User: The target is UPF0122 protein H8S62_02485 from Eubacteriales: MKNQAFRMALLFDFYGDMLTDRQKEFFDLYYNEDLSLSEIAENYGITRQGVRDVIVRAEGIMQELEDKTGIIRRFQRMQEQFSDIERAADGILAINSEHSYDSDIETLATEIKDAVSLMKQE

The starting design is a 69-residue minibinder: MKRLTFRERYKDLLLKIGRAIGELPSKIGDLGKDDDDVYEEYSEVIDVLIEKFTEPFDELFLEALSDDE

Predicted starting complex, target first:
């Protein structure tokens, strides 16, 4: 459930500009503002099913774009590699500390670890 | 200032990682001139960094999308 909401927010962040204004509005209200389908329907004077139909269509459009482009899949694959990247950066720091210390190598490896750590936190 | 979009933050962090990975071979090469074992040890770990950083950009996936050539 939390993972589904996160995935939908990610789709919207990457592909939301490809939606109609109504699709963007309803999707944003439902997934980002946490309004219920009934609350959105009441605000816009349409049926709950009508709101659901707009959101489902928006999800389909974005999923089709992801099926063709794979941008989110590449992002997720990078995230799967973060533990290995972080471990390798630690290996560089260990070698650097055990041999001729170089402050540039320390800085570069630390930049990698810090960036990976931020990306893992999301 | 507003928080960066997920995509903007992701891009910035990836650029930092890529830059650092690109600079490491030169720095390590300078150290390794005096010690082949140290160079070899670094080279092994650098190869892992490069592989893991570039692996998500699957060449087969790009070929599948290249119907337009």
């Amino acid at each position: 459930m939390k993972n589904q909401a996160f995935r939908m927010a990610l789709l919207f962040d990457f592909y939301g500009d490809m939606l109609t204004d109504r699709q963007k509005e309803f999707f944003d209200l439902y997934y980002n503002e946490d309004l219920s389908l009934s609350e959105i329907a009441e605000n816009y004077g349409i049926t709950r099913q009508g709101v659901r139909d707009v959101i489902v269509r928006a999800e389909g459009i974005m999923q089709e774009l992801e099926d063709k482009t794979g941008i989110i899949r590449r992002f997720q694959r990078m995230q799967e590699q973060f533990s290995d990247i972080e471990r390798a950066a630690d290996g560089i720091l260990a070698i650097n500390s055990e041999h001729s210390y170089d402050s540039d190598i320390e800085t570069l490896a630390t930049e990698i670890k810090d960036a990976v750590s931020l990306m893992k936190q999301e | 200032m507003k928080r960066l979009t997920f995509r903007e933050r992701y891009k910035d962090l990836l650029l930092k990682i890529g830059r650092a990975i690109g600079e490491l071979p030169s720095k390590i090469g300078d150290l390794g001139k005096d010690d082949d074992d140290v160079y070899e040890e670094y080279s092994e770990v650098i190869d892992v960094l490069i592989e893991k950083f570039t692996e998500p950009f699957d060449e087969l996936f790009l070929e599948a999308l290249s119907d337009d050539e």

How does it sit?

Model: Every structure and outcome here is computed from modeled complexes, not measured. The binder's first helix runs from target Phe14 and Glu122 past Met119, Ile112 and Leu108 to Ile105. Its second helix lies along target Ile95, Ile92, Ala88, Ile85 and Met78.

User: What do the binder substitutions I28K and L49Q do?

Model: Ile28 in helix 1 grazes target Ile105, and Leu49 in helix 2 rests on target Ile85, Ala88 and Ile92. Predicted affinity decreases sharply. The variant cannot be placed reliably, so its contacts are unknown, but polar groups probably suit these hydrophobic surfaces poorly.

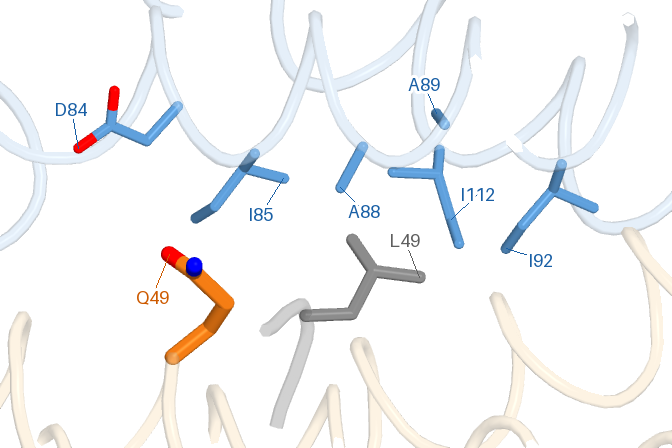
L49Q overlaid on the starting pose, old side chain gray and new orange, with target residues including Ile85, Ala88 and Ile92 blue. These views use one predicted model apiece and draw its polar contacts as dashes; the description keeps to bonds found in a majority of the models.

User: And V45N with D68L?

Model: Val45 in helix 2 touches target Ala88 and Ile92; Asp68 in helix 3 has no steady partner. Predicted affinity increases, making this the working design. Asn45 adds target Gly91, and Leu68 reaches target Tyr15 and Ile71. The added hydrophobic contact may help, though neither substitution is tested alone.

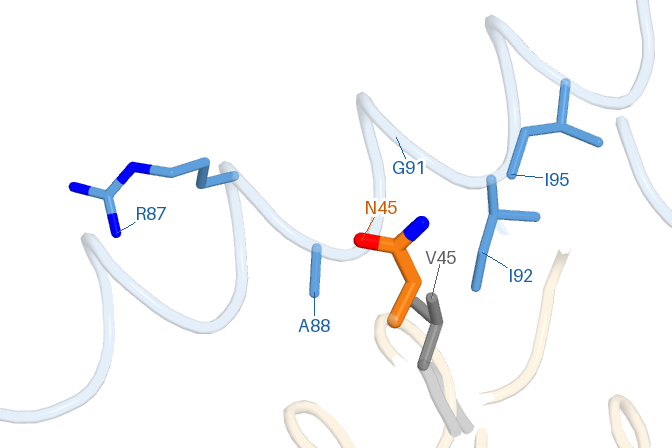
V45N beside target Ala88, Gly91 and Ile92.

User: What about A20W and F57Y?

Model: Ala20 in helix 1 faces target Leu108 and Ile112, while loop residue Phe57 meets target Met78. This variant is expected to be a much weaker binder. Trp20 hydrogen-bonds to target Glu111, but Tyr57 leaves Met78 and helix 1 loses contacts elsewhere. Either the bulky indole or the new hydroxyl could disturb the fit.

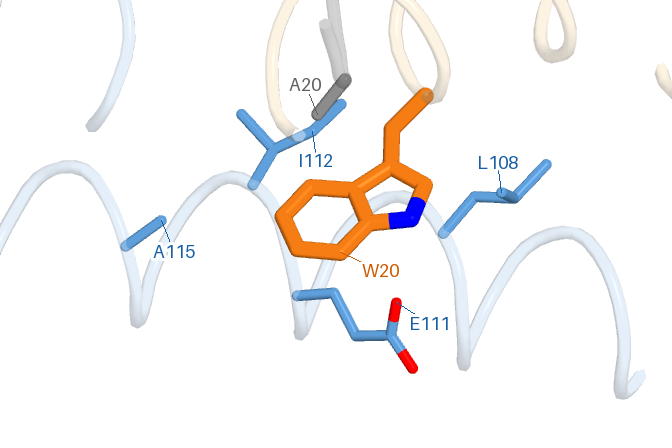
A20W beside target Leu108, Glu111 and Ile112.

User: L24I with L49E?

Model: Leu24 in helix 1 covers target Ile105 and Leu108; Leu49 covers target Ile85 and Ala88. Predicted affinity decreases greatly. The binder shifts, Ile24 adds target Ile92, and Glu49 disengages. A carboxylate is probably unwelcome on this nonpolar patch near target Asp84.

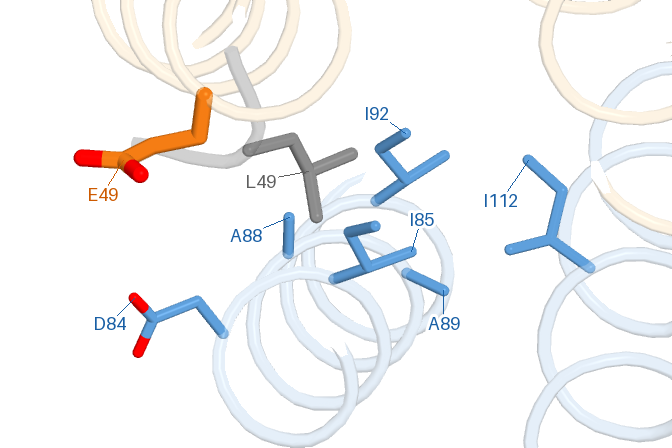
L49E with target Asp84, Ile85 and Ala88.

User: And L49K alone?

Model: Again the leucine on target Ile85 and Ala88 is replaced, and a much weaker binder is expected. Lys49 trades Ile85 for target Asp84 and approaches the like-charged target Arg87. Together, the variants here suggest that the position needs a hydrophobic side chain.

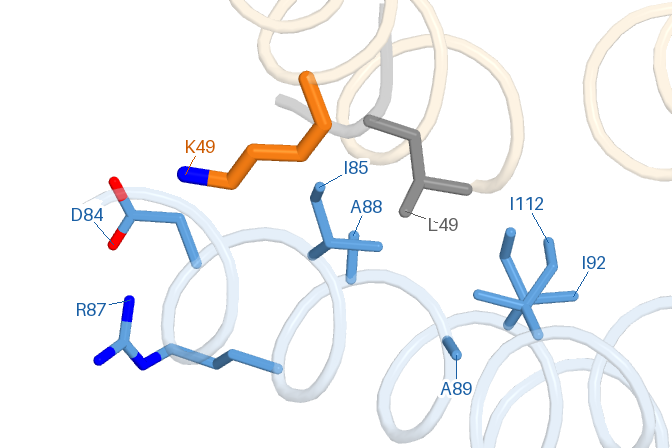
L49K with target Asp84, Ile85, Arg87 and Ala88.

User: How do R7L and E41R fare?

Model: Arg7 in helix 1 forms a salt bridge with target Asp17 and a hydrogen bond to the target's Phe14 backbone. Glu41 in helix 2 touches target Ile95 and hydrogen-bonds to His99. Predicted affinity is about unchanged, so neither substitution is kept. Leu7 still touches Phe14 and Arg41 touches His99, but the polar bonds are gone; the contacts don't explain this tolerance.

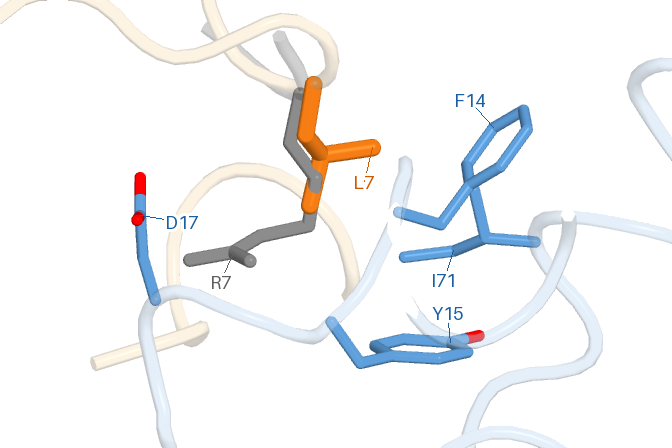
R7L with target Phe14 and Asp17.

User: F6M and K52R?

Model: Phe6 in helix 1 touches target Asp13, Phe14 and Glu122, and Lys52 in helix 2 pairs with target Asp84. Predicted affinity holds steady. Both replacements retain those partners, probably because each preserves the original chemistry.

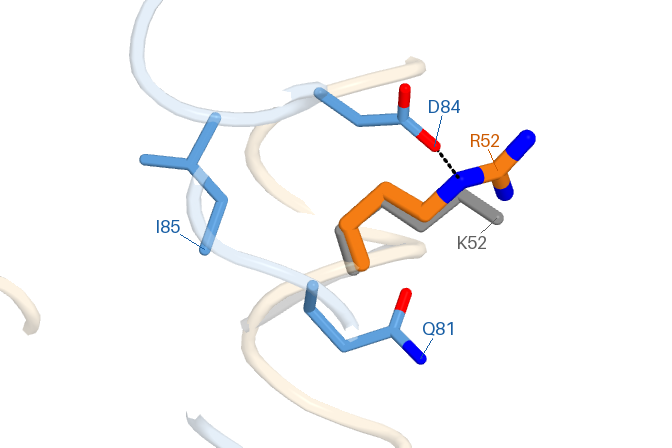
K52R beside target Gln81, Asp84 and Ile85.

User: What does F53Y do?

Model: Phe53 in helix 2 lies against target Met78 and Ile85. Expected binding is similar. Tyr53 only brushes Ile85, while binder Thr5 gains target Asp17, possibly compensating.

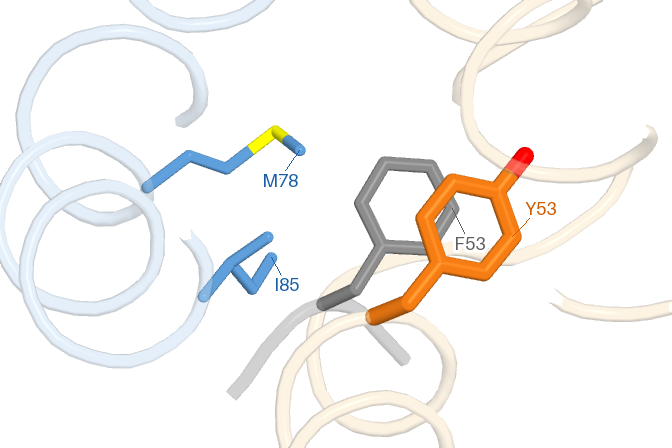
F53Y with target Met78 and Ile85.

User: And V48L?

Model: Val48 in helix 2 touches target Asp84 and Ala88. Predicted affinity stays level, and the working design still carries only V45N and D68L. Leu48 retains just Ala88, suggesting that its contact with Asp84 matters little.

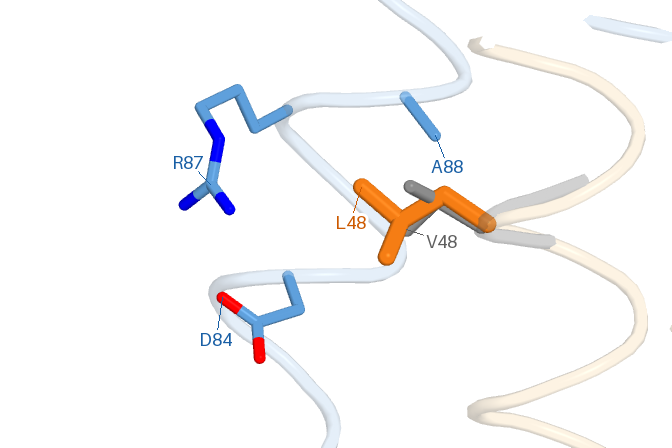
V48L with target Asp84, Arg87 and Ala88.

User: What about F6R with Y10L?

Model: Phe6 sits among target Asp13, Phe14 and Glu122; Tyr10, a turn along, meets target Phe75 and Met119. Predicted affinity increases greatly, and both substitutions join the working design. Arg6 forms salt bridges with Asp13 and Glu122, Leu10 keeps the hydrophobic contacts, and binder Arg7 gains target Tyr15 and Ile71. Matching the acidic surroundings is a plausible reason, though the two contributions cannot be separated.

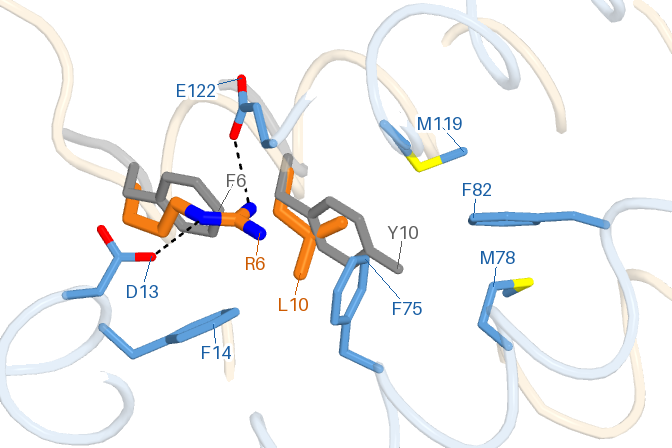
F6R and Y10L with target Asp13, Phe14, Phe75, Met119 and Glu122.

User: I21Y and D58Q?

Model: Ile21 in helix 1 contacts target Ile112, and loop residue Asp58 pairs with target Arg74. The variant is expected to be a far weaker binder. Tyr21 still meets Ile112, but Gln58 loses its partner and binder Arg6 loses target Asp13. Crowding by the ring or the broken salt bridges could be responsible.

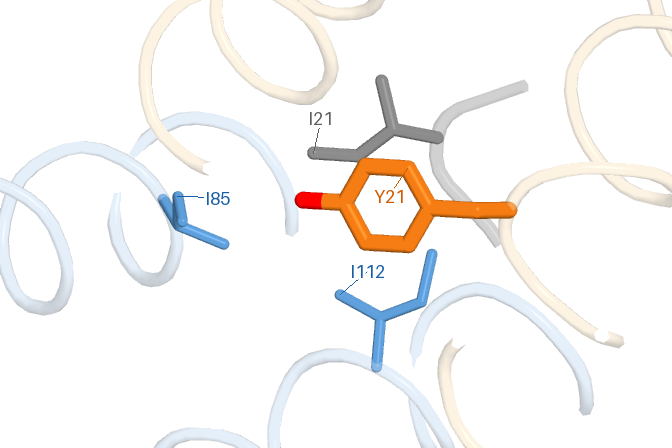
I21Y with target Ile85 and Ile112.

User: L24M with F57S?

Model: Leu24 touches target Ile92, Ile105 and Leu108, and Phe57 touches target Met78. Predicted affinity decreases. Met24 exchanges Ile105 for target Ala109, while binder Ser57 and Leu14 both lose Met78. Uncovering that methionine may contribute.

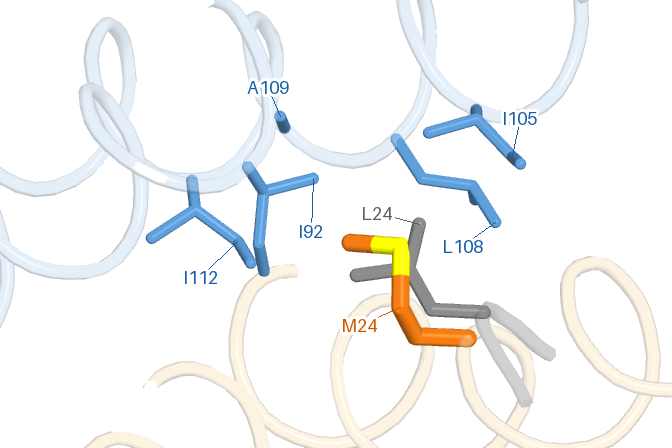
L24M with target Ile92, Ile105, Leu108 and Ala109.

User: What does R7M do?

Model: Arg7 bonds to target Asp17 and the Phe14 backbone, and leans on target Tyr15 and Ile71. A weaker binder is expected. Met7 touches Phe14 and Ile71 without the polar bonds. These seem to matter in this working design, although their loss was tolerated earlier, when R7L came with E41R.

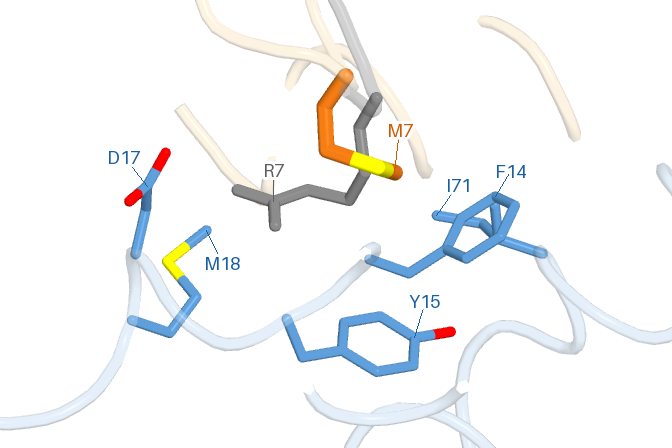
R7M with target Phe14, Tyr15, Asp17 and Ile71.

User: And S26E?

Model: Ser26 in helix 1 makes no lasting target contact. Predicted affinity is essentially the same, and the substitution is not kept. Glu26 also has no partner, presumably facing solvent.

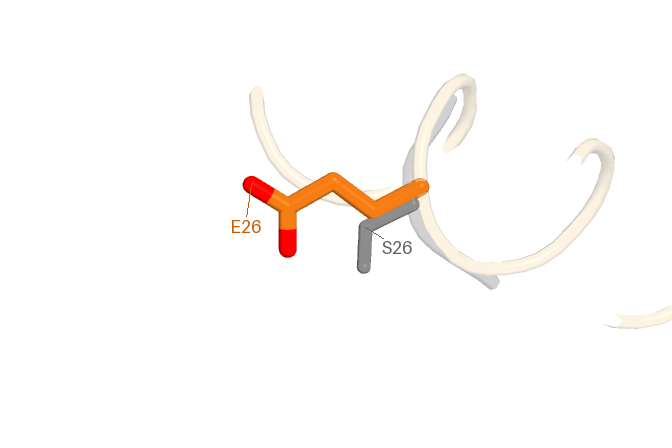
S26E, with no target residue close enough to draw.

User: And S66E?

Model: Ser66 in helix 3 also makes no lasting target contact. Predicted affinity increases, so S66E enters the working design. Glu66 finds no partner, though binder Phe53 regains target Ile85. The contacts offer no direct explanation.

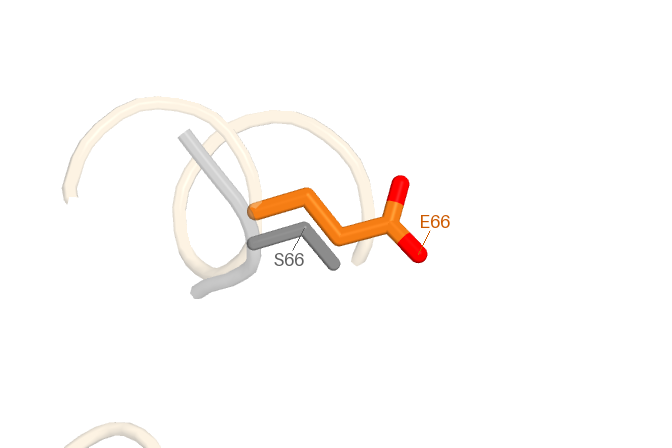
S66E, with no target residue close enough to draw.

User: How does R7Y fare?

Model: Arg7 holds target Asp17, Tyr15, Ile71 and the Phe14 backbone. Predicted affinity decreases steeply. Tyr7 keeps only Ile71, and binder Pro56 loses target Arg77 and Gln81. The rigid, uncharged ring probably fits worse than a flexible chain, and it cannot form the salt bridge.

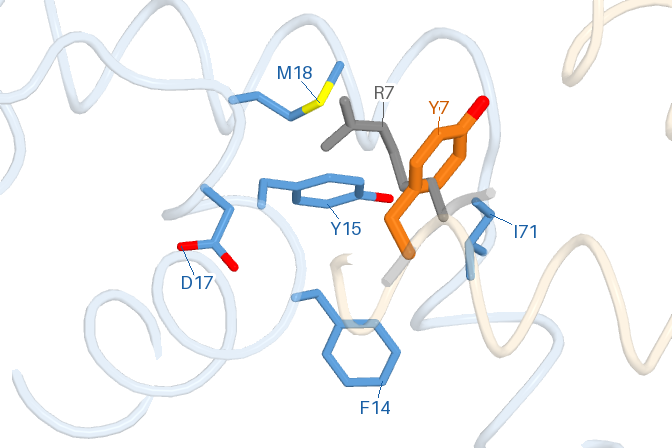
R7Y with target Phe14, Tyr15, Asp17 and Ile71.

User: R9V with Y42A?

Model: Arg9 in helix 1 pairs with target Glu122; Tyr42 in helix 2 covers target Ile92, Ile95 and Asn96. This is expected to be a weaker binder. Val9 has no steady contact and Ala42 reaches only Ile95, so lost charge pairing, lost packing or both may be the cause.

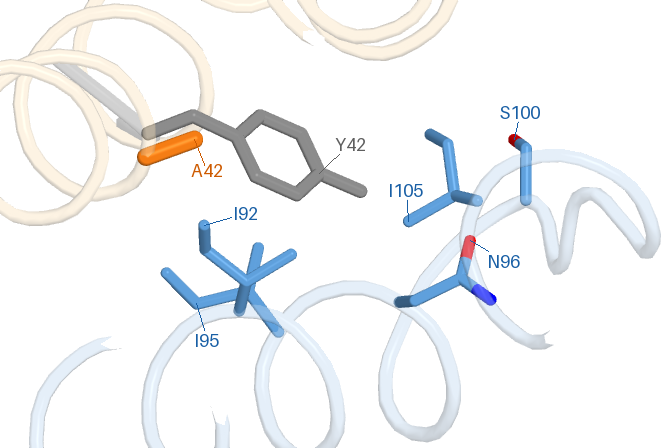
Y42A with target Ile92, Ile95 and Asn96.

User: What about I21Y by itself?

Model: Ile21 rests against target Ile112. Predicted affinity decreases sharply. Tyr21 only skims Ile112, and binder Leu14 loses target Met119. The substitution is damaging even without D58Q, probably because the ring is too large and unseats helix 1.

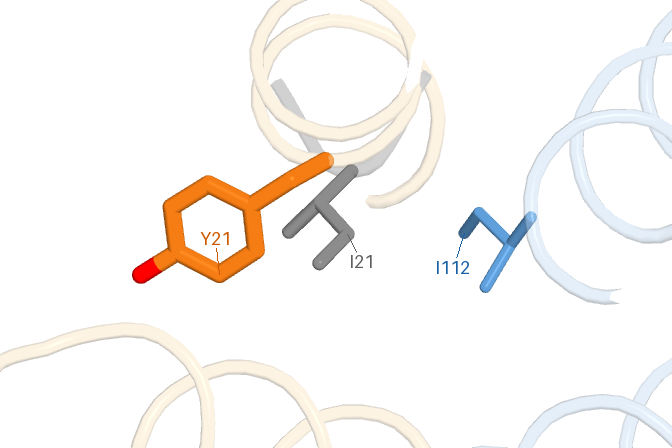
I21Y beside target Ile112.

User: And Y42M with I46W?

Model: Tyr42 lies on target Ile92, Ile95 and Asn96, while Ile46, a turn along, grazes Ile92. Predicted affinity changes little, and neither is kept. Met42 swaps Ile92 for target Ile105, and Trp46 stays peripheral. Methionine may be long enough to stand in for the ring.

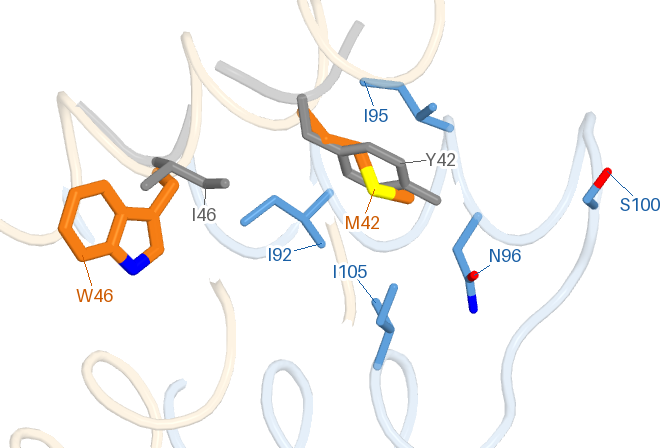
Y42M and I46W with target Ile92, Ile95, Asn96 and Ile105.

User: Which design is best overall?

Model: The one carrying F6R, Y10L, V45N, S66E and D68L, which has a confidently modeled interface and is expected to be a much stronger binder than the start. Its sequence is: MKRLTRRERLKDLLLKIGRAIGELPSKIGDLGKDDDDVYEEYSENIDVLIEKFTEPFDELFLEALEDLE

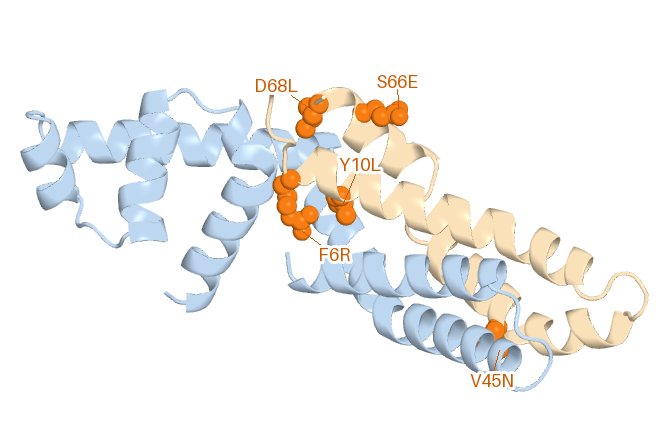
The final complex, target pale blue and binder pale orange, with side chains that differ from the start as orange spheres.

User: What does this target want from a binder?

Model: The predictions favor a hydrophobic center with matched charges around it. Binder Leu10, Leu13, Leu14, Ile17, Ala20, Ile21 and Leu24 follow the target helix from Met119 to Ile105. Binder Leu49 covers target Ile85 and Ala88, binder Phe53 and Phe57 cover target Met78, and binder Leu68 reaches target Tyr15. A sizable side chain seems preferable at binder position 42.

At the edges, they favor arginines at binder positions 6, 7 and 9, facing target Asp13, Asp17 and Glu122, and accept lysine or arginine at 52, opposite target Asp84. Binder Glu66 is favored for no evident structural reason.

They disfavor charged or polar residues at binder position 49 and tyrosine at 7 or 21. Bulk at 20 and replacing Phe57 also look risky, though that evidence comes only from paired substitutions.